Improving a nanobody against a DUF3343 domain protein

The target is a small DUF3343 domain-containing protein from Tissierellia, and the sequence here may be just one domain of it. Its site combines a strand running from D68 to Q72, a helical face bearing L53, E54, L57 and K61, and the loop residues F38, Y67 and L73 to K75.

Target: MEFDCIITFDTMSYVLKFEKVLKQNNIKVQLKPVPREFSSSCGTCGAIYSEDLEKALSICKSEKIRYDEIFQLNK

Starting nanobody: QVQLQESGGGLVQPGGSLRLSCAASGSISSLSTLGWYRQPPGKQREWVATINRSGYINYADSVKGRFAISRDNAKNTVYLQMNDLKPEDTAVYYCNAFAYGDTSWGQGTQVTVSS

Predicted starting complex, target first:
């Protein structure tokens, strides 16, 4: 099953913290280059499963991680 | 946190159309991602469509070709045009907005597709 949700961030600091806290909460996450068709201030994004999105965003709020955009990818 | 209010739901026959609207309490032009989700009876809420600040649009496979998301930044409103409706589209439809670590949800509007 492939990751089907991408979250972009303003800085590399935020994307690294995103990966760390999601792993601490047992949420599968992969850092990837932002796909060329998307524009982003930071060239790295976090890929997750769509079903984990609400939980991931709740963690971002509690950890003060500022995300930029959320892209839902069809699978 | 922006407040969201859906409208436009109702009862419609299979093959019919509905247009959902989602009014925002503030400017939507700077919000990162706007979307529609739905919760069918007895099921978990599922993604339907999103529109990003950049204009990128995507749909769940089950609605692709039948539904169209759009936004009107001047009216601070997001739309979901639903065509060729089927009984499996029956659900409470929620709009949502993602902005800078916050998530906003509307109260939902019921869509029922039945003869």
């Amino acid at each position: 099953m492939e990751f089907d949700c991408i979250i972009t961030f303003d800085t590399m600091s935020y994307v690294l913290k995103f990966e760390k806290v999601l792993k601490q909460n047992n949420i599968k996450v992969q850092l990837k280059p932002v796909p060329r068709e998307f524009s982003s201030s930071c060239g790295t994004c976090g890929a997750i499963y769509s079903e984990d999105l609400e939980k991931a965003l709740s963690i971002c709020k509690s950890e003060k991680i500022r995300y930029d955009e959320i892209f839902q990818l069809n699978k | 946190q922006v407040q969201l209010q859906e409208s436009g739901g109702g009862l419609v026959q299979p093959g019919g159309s509905l247009r959902l609207s989602c009014a925002a309490s503030g400017s939507i032009s700077s919000l990162s991602t706007l979307g529609w989700y739905r919760q069918p009876p007895g099921k978990q809420r599922e993604w339907v469509a999103t529109i990003n600040r950049s204009g990128y649009i995507n749909y769940a496979d089950s609605v692709k070709g039948r539904f169209a998301i759009s936004r009107d930044n001047a009216k601070n409103t997001v739309y979901l045009q639903m065509n060729d409706l089927k009984p499996e589209d029956t659900a409470v439809y929620y709009c949502n907005a993602f902005a800078y670590g916050d998530t906003s949800w509307g109260q939902g509007t019921q869509v029922t597709v039945s003869s």

Numbering is sequential along each chain, not an antibody scheme. Every structure and every effect on binding here comes from computer prediction, not measurement. Each step is compared with the parent sequence, meaning the best design so far. Mutations are always in the binder.

The first step is S32D/F98I/T103V. In CDR1, S32 hydrogen bonds to the backbone of target D68 and packs against E69. In CDR3, F98 lies against target L57, Y67 and I70, while T103 only grazes L57 and Y67. The variant's predicted affinity is higher, and it becomes the parent sequence. D32 now hydrogen bonds to target Y67 and packs against it and I70, I98 meets target L53 and L57, and V103 rests on target E54. Binder R53 and S54 gain hydrogen bonds to the target strand, while binder T33, Y37 and N52 each lose one. The interface seems to resettle as a whole, so no single mutation gets the credit.

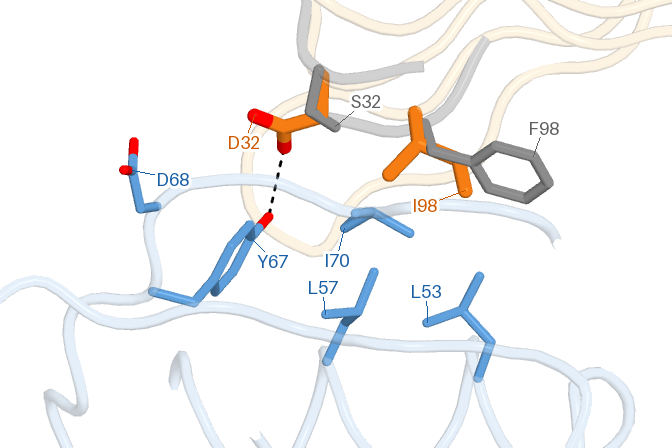
F98I and S32D near target L53, L57, Y67, D68 and I70, with the old binder laid onto the new pose; old side chains are gray, new ones orange and target residues blue. Only one of the repeated predictions is pictured each time, with dashes for its possible hydrogen bonds; a bond that most other predictions lack is treated as absent in the text.

Next is T50E in CDR2, where the threonine packs against target Q72. The predicted effect on binding is a reduction. This is despite E50 keeping that packing and hydrogen bonding to both the backbone and side chain of Q72. Stripping water from a charged group may cost more than those bonds repay.

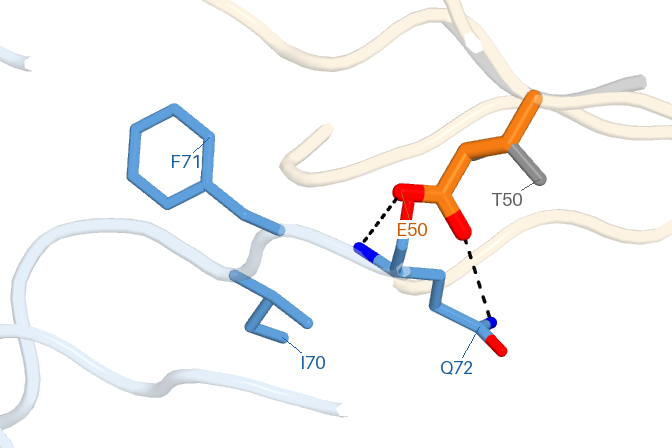
T50E beside target I70, F71 and Q72.

Y56G/N58S/D102S touches both CDR2 and CDR3. Y56 lies against target F38 and F71, N58 hydrogen bonds to the backbone of target Q72 and touches N74, and D102 forms a salt bridge with target K61. With these mutations, the binder is expected to fall far short of the parent sequence. No reliable pose emerges. Losing an aromatic ring and a charge pair together could explain that, though the individual costs are unknown.

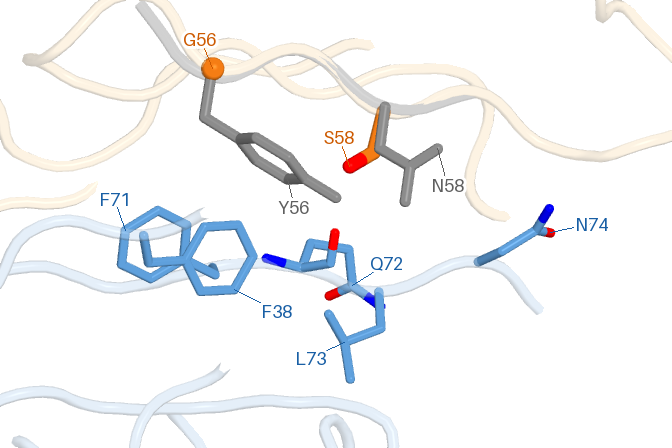
N58S and Y56G laid onto the earlier pose, near target F38, F71, Q72, L73 and N74.

A99L changes a CDR3 residue that has no steady contact with the target. This one is predicted to bind about as well as the parent sequence, which stays as it is. The leucine finds no lasting contact either, which probably explains why the extra bulk matters so little.

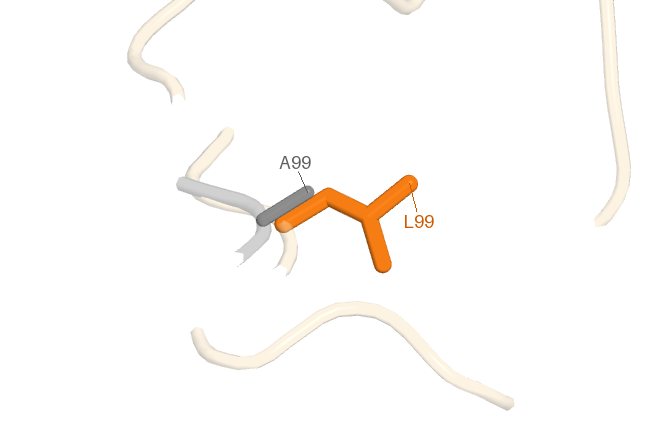
A99L, with no target residue close enough to draw.

N52G removes a CDR2 side chain at a position that hydrogen bonds to the backbone of target I70. In this variant, the modelled hold on the target is weaker. Glycine merely brushes target E69, and new bonds from binder Y37 to target Q72 and binder N58 to target N74 do not compensate. The asparagine likely helps fasten the loop to the strand, and glycine may also make the loop floppier.

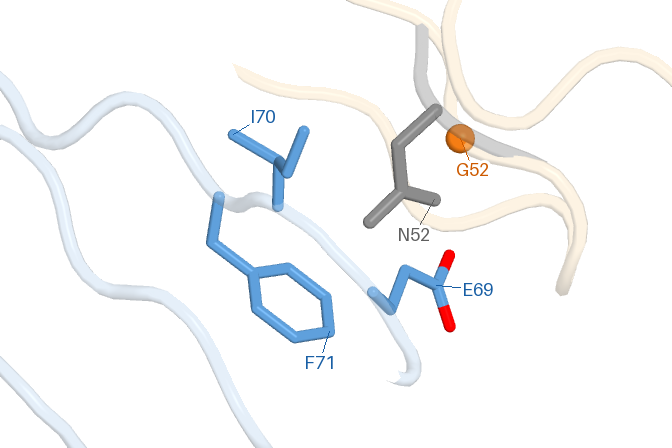
N52G beside target E69, I70 and F71.

T50F/S54E replaces the threonine against target Q72 and a CDR2 serine that hydrogen bonds to target E69 through both backbone and side chain. Predicted affinity is far lower, and the complex has no dependable pose. The ring may crowd the strand, or the new glutamate may repel target E69, or both.

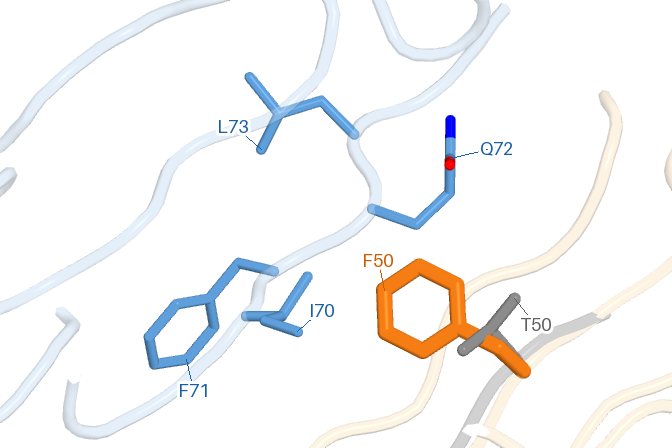
T50F laid onto the earlier pose, near target I70, F71, Q72 and L73.

T50L/S54T/Y100P changes those same positions along with Y100 in CDR3, whose backbone hydrogen bonds to target Y67. The computed effect is a large reduction in binding, with no trustworthy pose to inspect. Proline lacks a backbone NH and restricts loop shape, which makes it a suspect, but the added bulk in CDR2 could matter too.

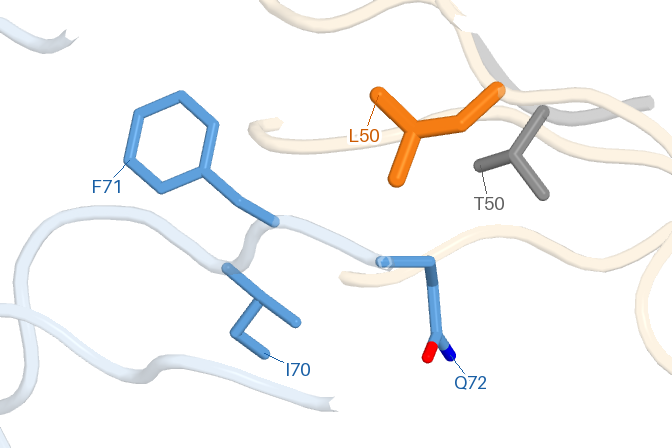
T50L beside target I70, F71 and Q72.

T50H puts an imidazole ring in place of the threonine next to target Q72. The binder is expected to underperform the parent sequence. H50 reaches target F71 as well as Q72, so touching more of the target is not enough. Taken with the other substitutions here, this suggests that the spot suits threonine's compact, branched shape.

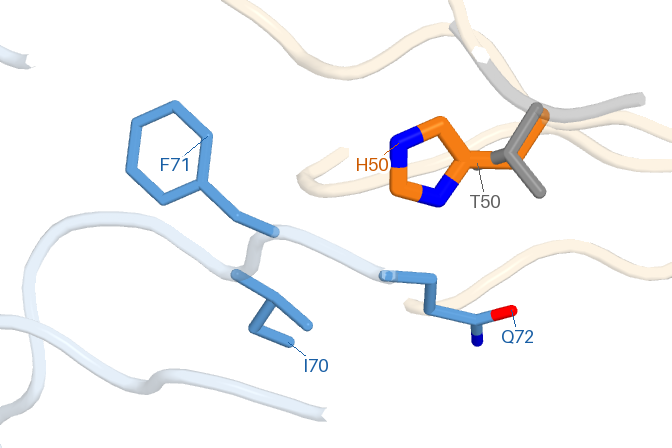
T50H beside target I70, F71 and Q72.

D32N swaps an acid for its amide, at the residue that hydrogen bonds to target Y67 and packs against Y67 and I70. This version is predicted to bind more loosely, and its placement becomes uncertain. Since the shape hardly changes, the charge probably matters, perhaps because a carboxylate accepts a hydrogen bond from tyrosine more strongly.

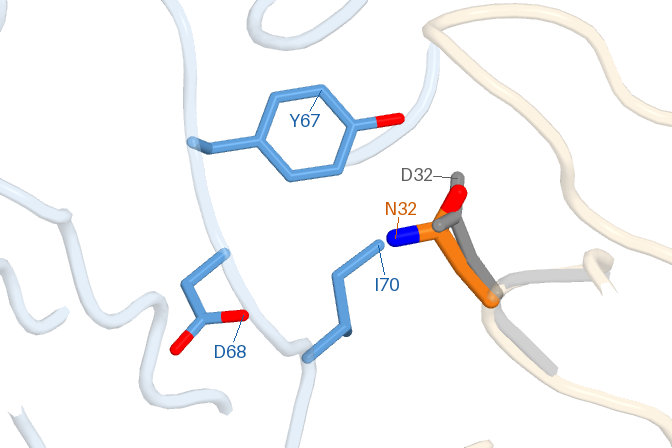
D32N laid onto the earlier pose, near target Y67, D68 and I70.

T50P/S54K again replaces the threonine on target Q72 and the serine bonded to target E69. The modelled grip is weaker. P50 still packs against Q72, while K54 lies along E69 and hydrogen bonds to the backbone of target S39, without forming a salt bridge. Binder Y37, W47 and N52 gain contacts too. Losing the serine's bonds or putting proline into a strand might outweigh all of these.

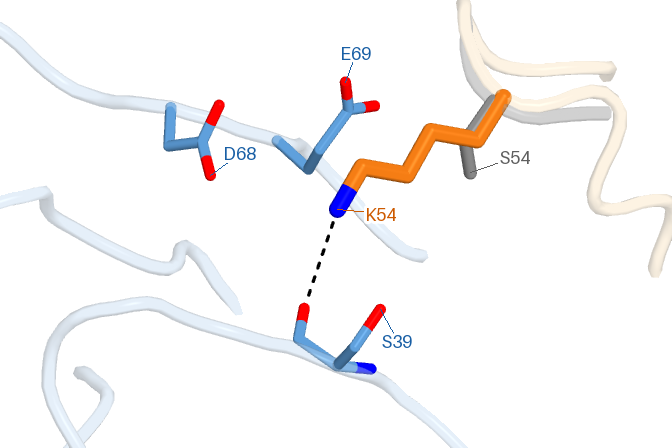
S54K beside target S39, D68 and E69.

R53N/Y56I changes the CDR2 arginine that salt bridges to target D68 and bonds to its backbone, plus the tyrosine on target F38 and F71. Predicted affinity is much lower, and no clear binding mode survives. Asparagine cannot supply the positive charge and isoleucine has no flat ring, so either could be responsible.

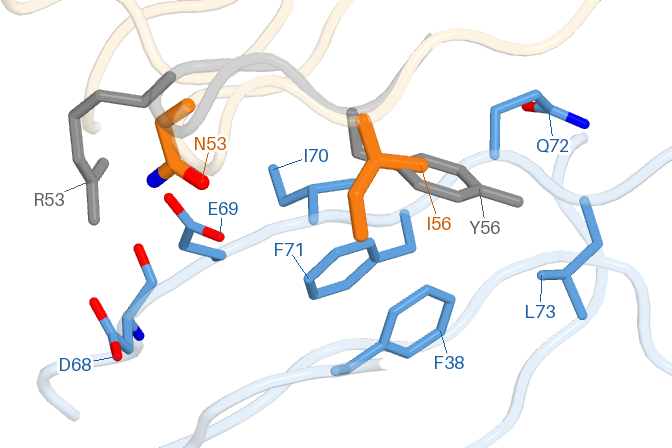
Y56I and R53N laid onto the earlier pose, near target F38 and D68 through L73.

Y56R/V103A alters that same tyrosine and the valine resting on target E54. The computed effect is a steep drop in binding, and the pose is unresolved. Arginine may be a poor substitute against the target's phenylalanines, though the shorter side chain at binder position 103 could contribute.

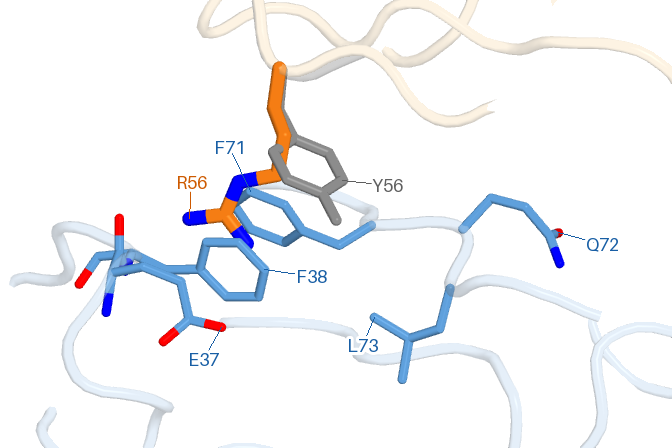
Y56R laid onto the earlier pose, near target E37, F38, F71, Q72 and L73.

N52V/R53Y/Y100W replaces the binder's partners for the target I70 backbone, D68 and Y67, respectively. Carrying these, the binder is expected to do far worse than the parent sequence. It cannot be placed with confidence. Valine has no hydrogen bonding side chain and tyrosine has no charge, so CDR2 plausibly loses its hold on the strand, while the tryptophan's part is unknown.

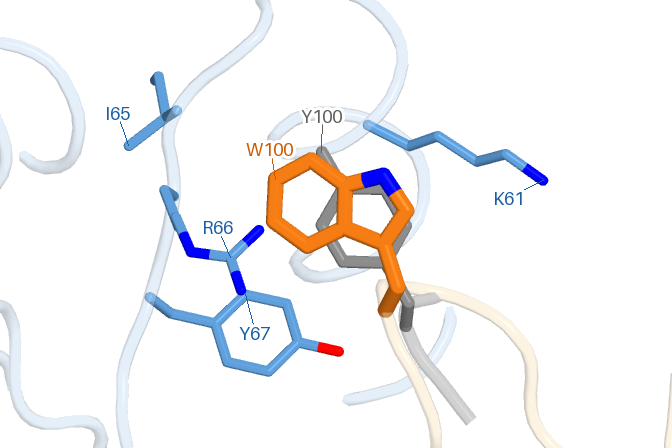
Y100W beside target K61, I65, R66 and Y67.

A99L/G101A pairs the earlier leucine, at a position without steady contact, with a change to the CDR3 glycine whose backbone hydrogen bonds to target Y67. It is predicted to bind more tightly and becomes the parent sequence. A101 keeps the backbone bond and adds packing against target L57, and binder R53 now packs against target E69. L99 still has no steady partner and was neutral alone, so the alanine's methyl group is the likelier source of the gain.

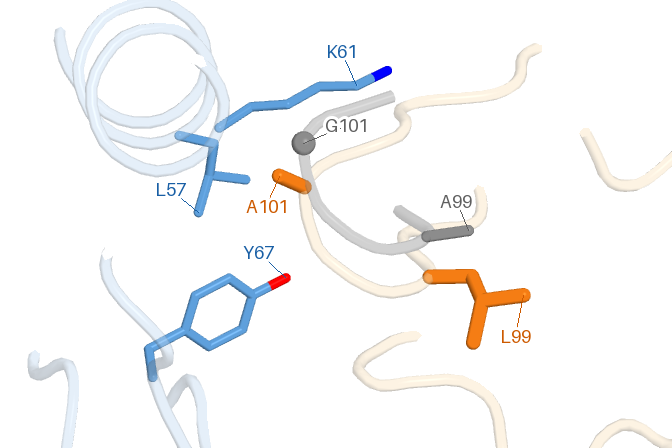
G101A and A99L, with target L57, K61 and Y67.

Y56M/Y59K/V103I changes the tyrosine on target F38 and F71, a CDR2 tyrosine that just skims target N74, and the valine on target E54. The modelled hold is far weaker, with no settled pose. Flexible methionine may not replace a flat ring. Every variant lacking Y56 has fared very poorly, although each carries other mutations too.

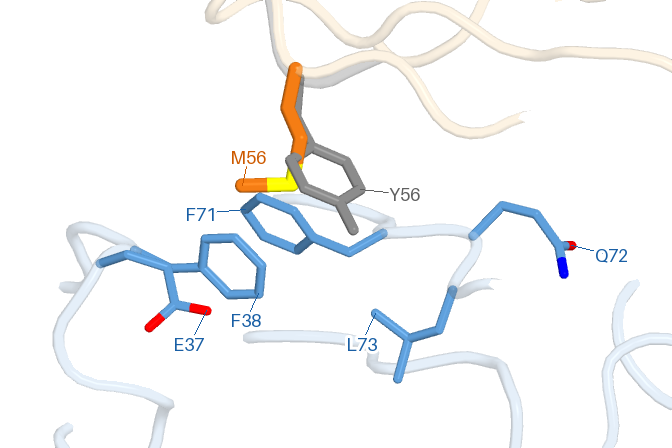
Y56M laid onto the earlier pose, near target E37, F38, F71, Q72 and L73.

D102W replaces the aspartate that salt bridges to target K61. Predicted affinity is far lower, and no convincing pose is found. As a lone mutation, it shows that this position matters. The lost charge pair is a likely cause, consistent with the earlier variant containing D102S, though tryptophan's bulk may add to the damage.

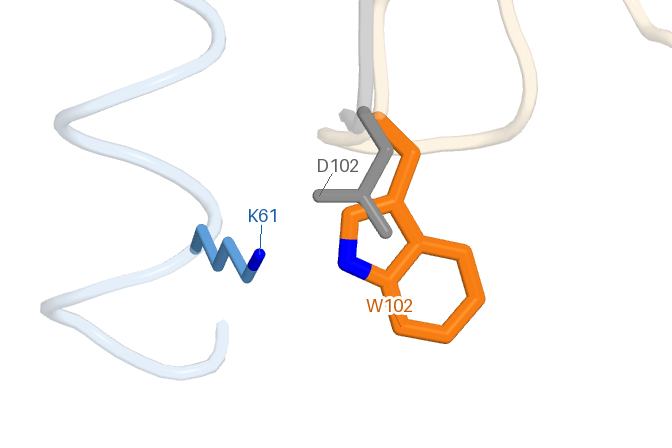
D102W laid onto the earlier pose, near target K61.

T33L changes a CDR1 threonine that packs against target I70. The predicted effect is an improvement, and this becomes the parent sequence. Leucine only lightly touches target L53 and I70, and binder N58 loses its packing against target L73 and N74. A nonpolar side chain may suit its hydrophobic neighbors, but the contacts do not really explain the gain.

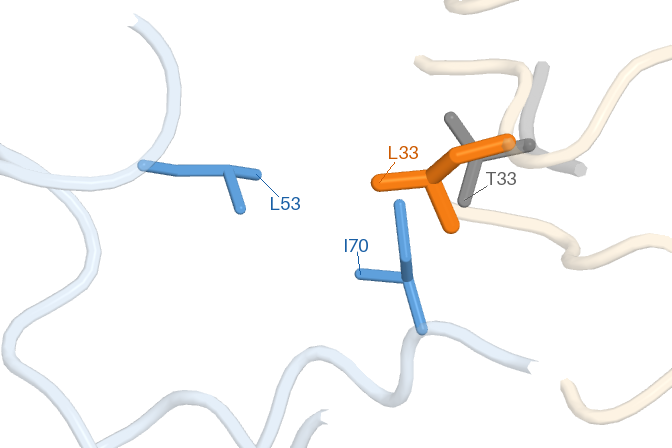
T33L beside target L53 and I70.

L34V shortens the adjacent CDR1 residue, which has no steady target contact. With it, the binder is expected to outbind the parent sequence, so it is kept. V34 has no steady contact either, while binder N58 regains packing on target N74 and binder T50 loses its packing on target Q72. The effect is presumably indirect, perhaps through how the loop sits on the nanobody's core.

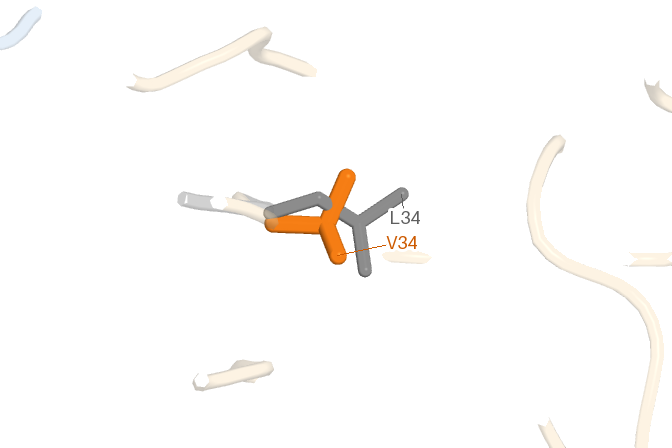
L34V, with no target residue near enough to draw.

The best design overall carries S32D/T33L/L34V/F98I/A99L/G101A/T103V. Its predicted binding is far better than that of the start, and its modelled interface is confident.

Final nanobody: QVQLQESGGGLVQPGGSLRLSCAASGSISSLDLVGWYRQPPGKQREWVATINRSGYINYADSVKGRFAISRDNAKNTVYLQMNDLKPEDTAVYYCNAILYADVSWGQGTQVTVSS

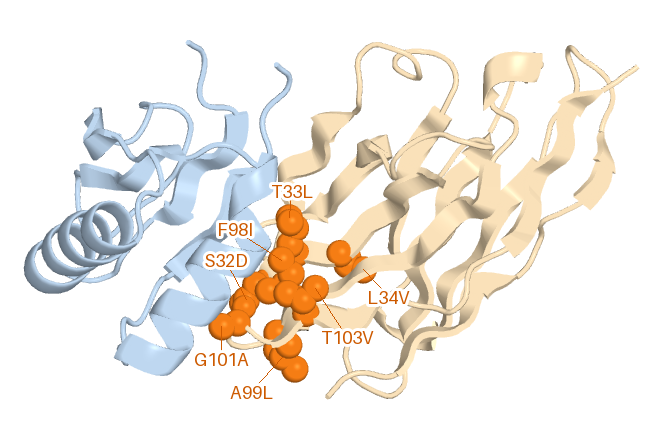
The final complex, with the target pale blue, the binder pale orange and side chains that differ from the start as orange spheres.

Along the target strand, the predictions favor keeping the binder's original CDR2. That means N52 and N58 bonding to the backbone of target I70 and Q72, a positive R53 against target D68 and E69, a small polar S54 at target E69, and an aromatic Y56 on target F38 and F71. Of these, only N52 was changed alone, so the others are less certain. Binder framework residues W47 and D61 add contacts around target Q72 and N74.

Toward the helix, the predictions favor acids at binder 32 and 102, facing target Y67 and K61. They also favor modest aliphatic side chains, with I98 and A101 on the target's leucine patch and V103 beside framework W105 at target E54. Leucine at binder 33 and valine at 34 help for less obvious reasons, and position 99 accepts alanine or leucine. What they disfavor is removing either acid, stripping the side chain from N52, or replacing T50 with something larger or charged, even when the replacement makes more contacts.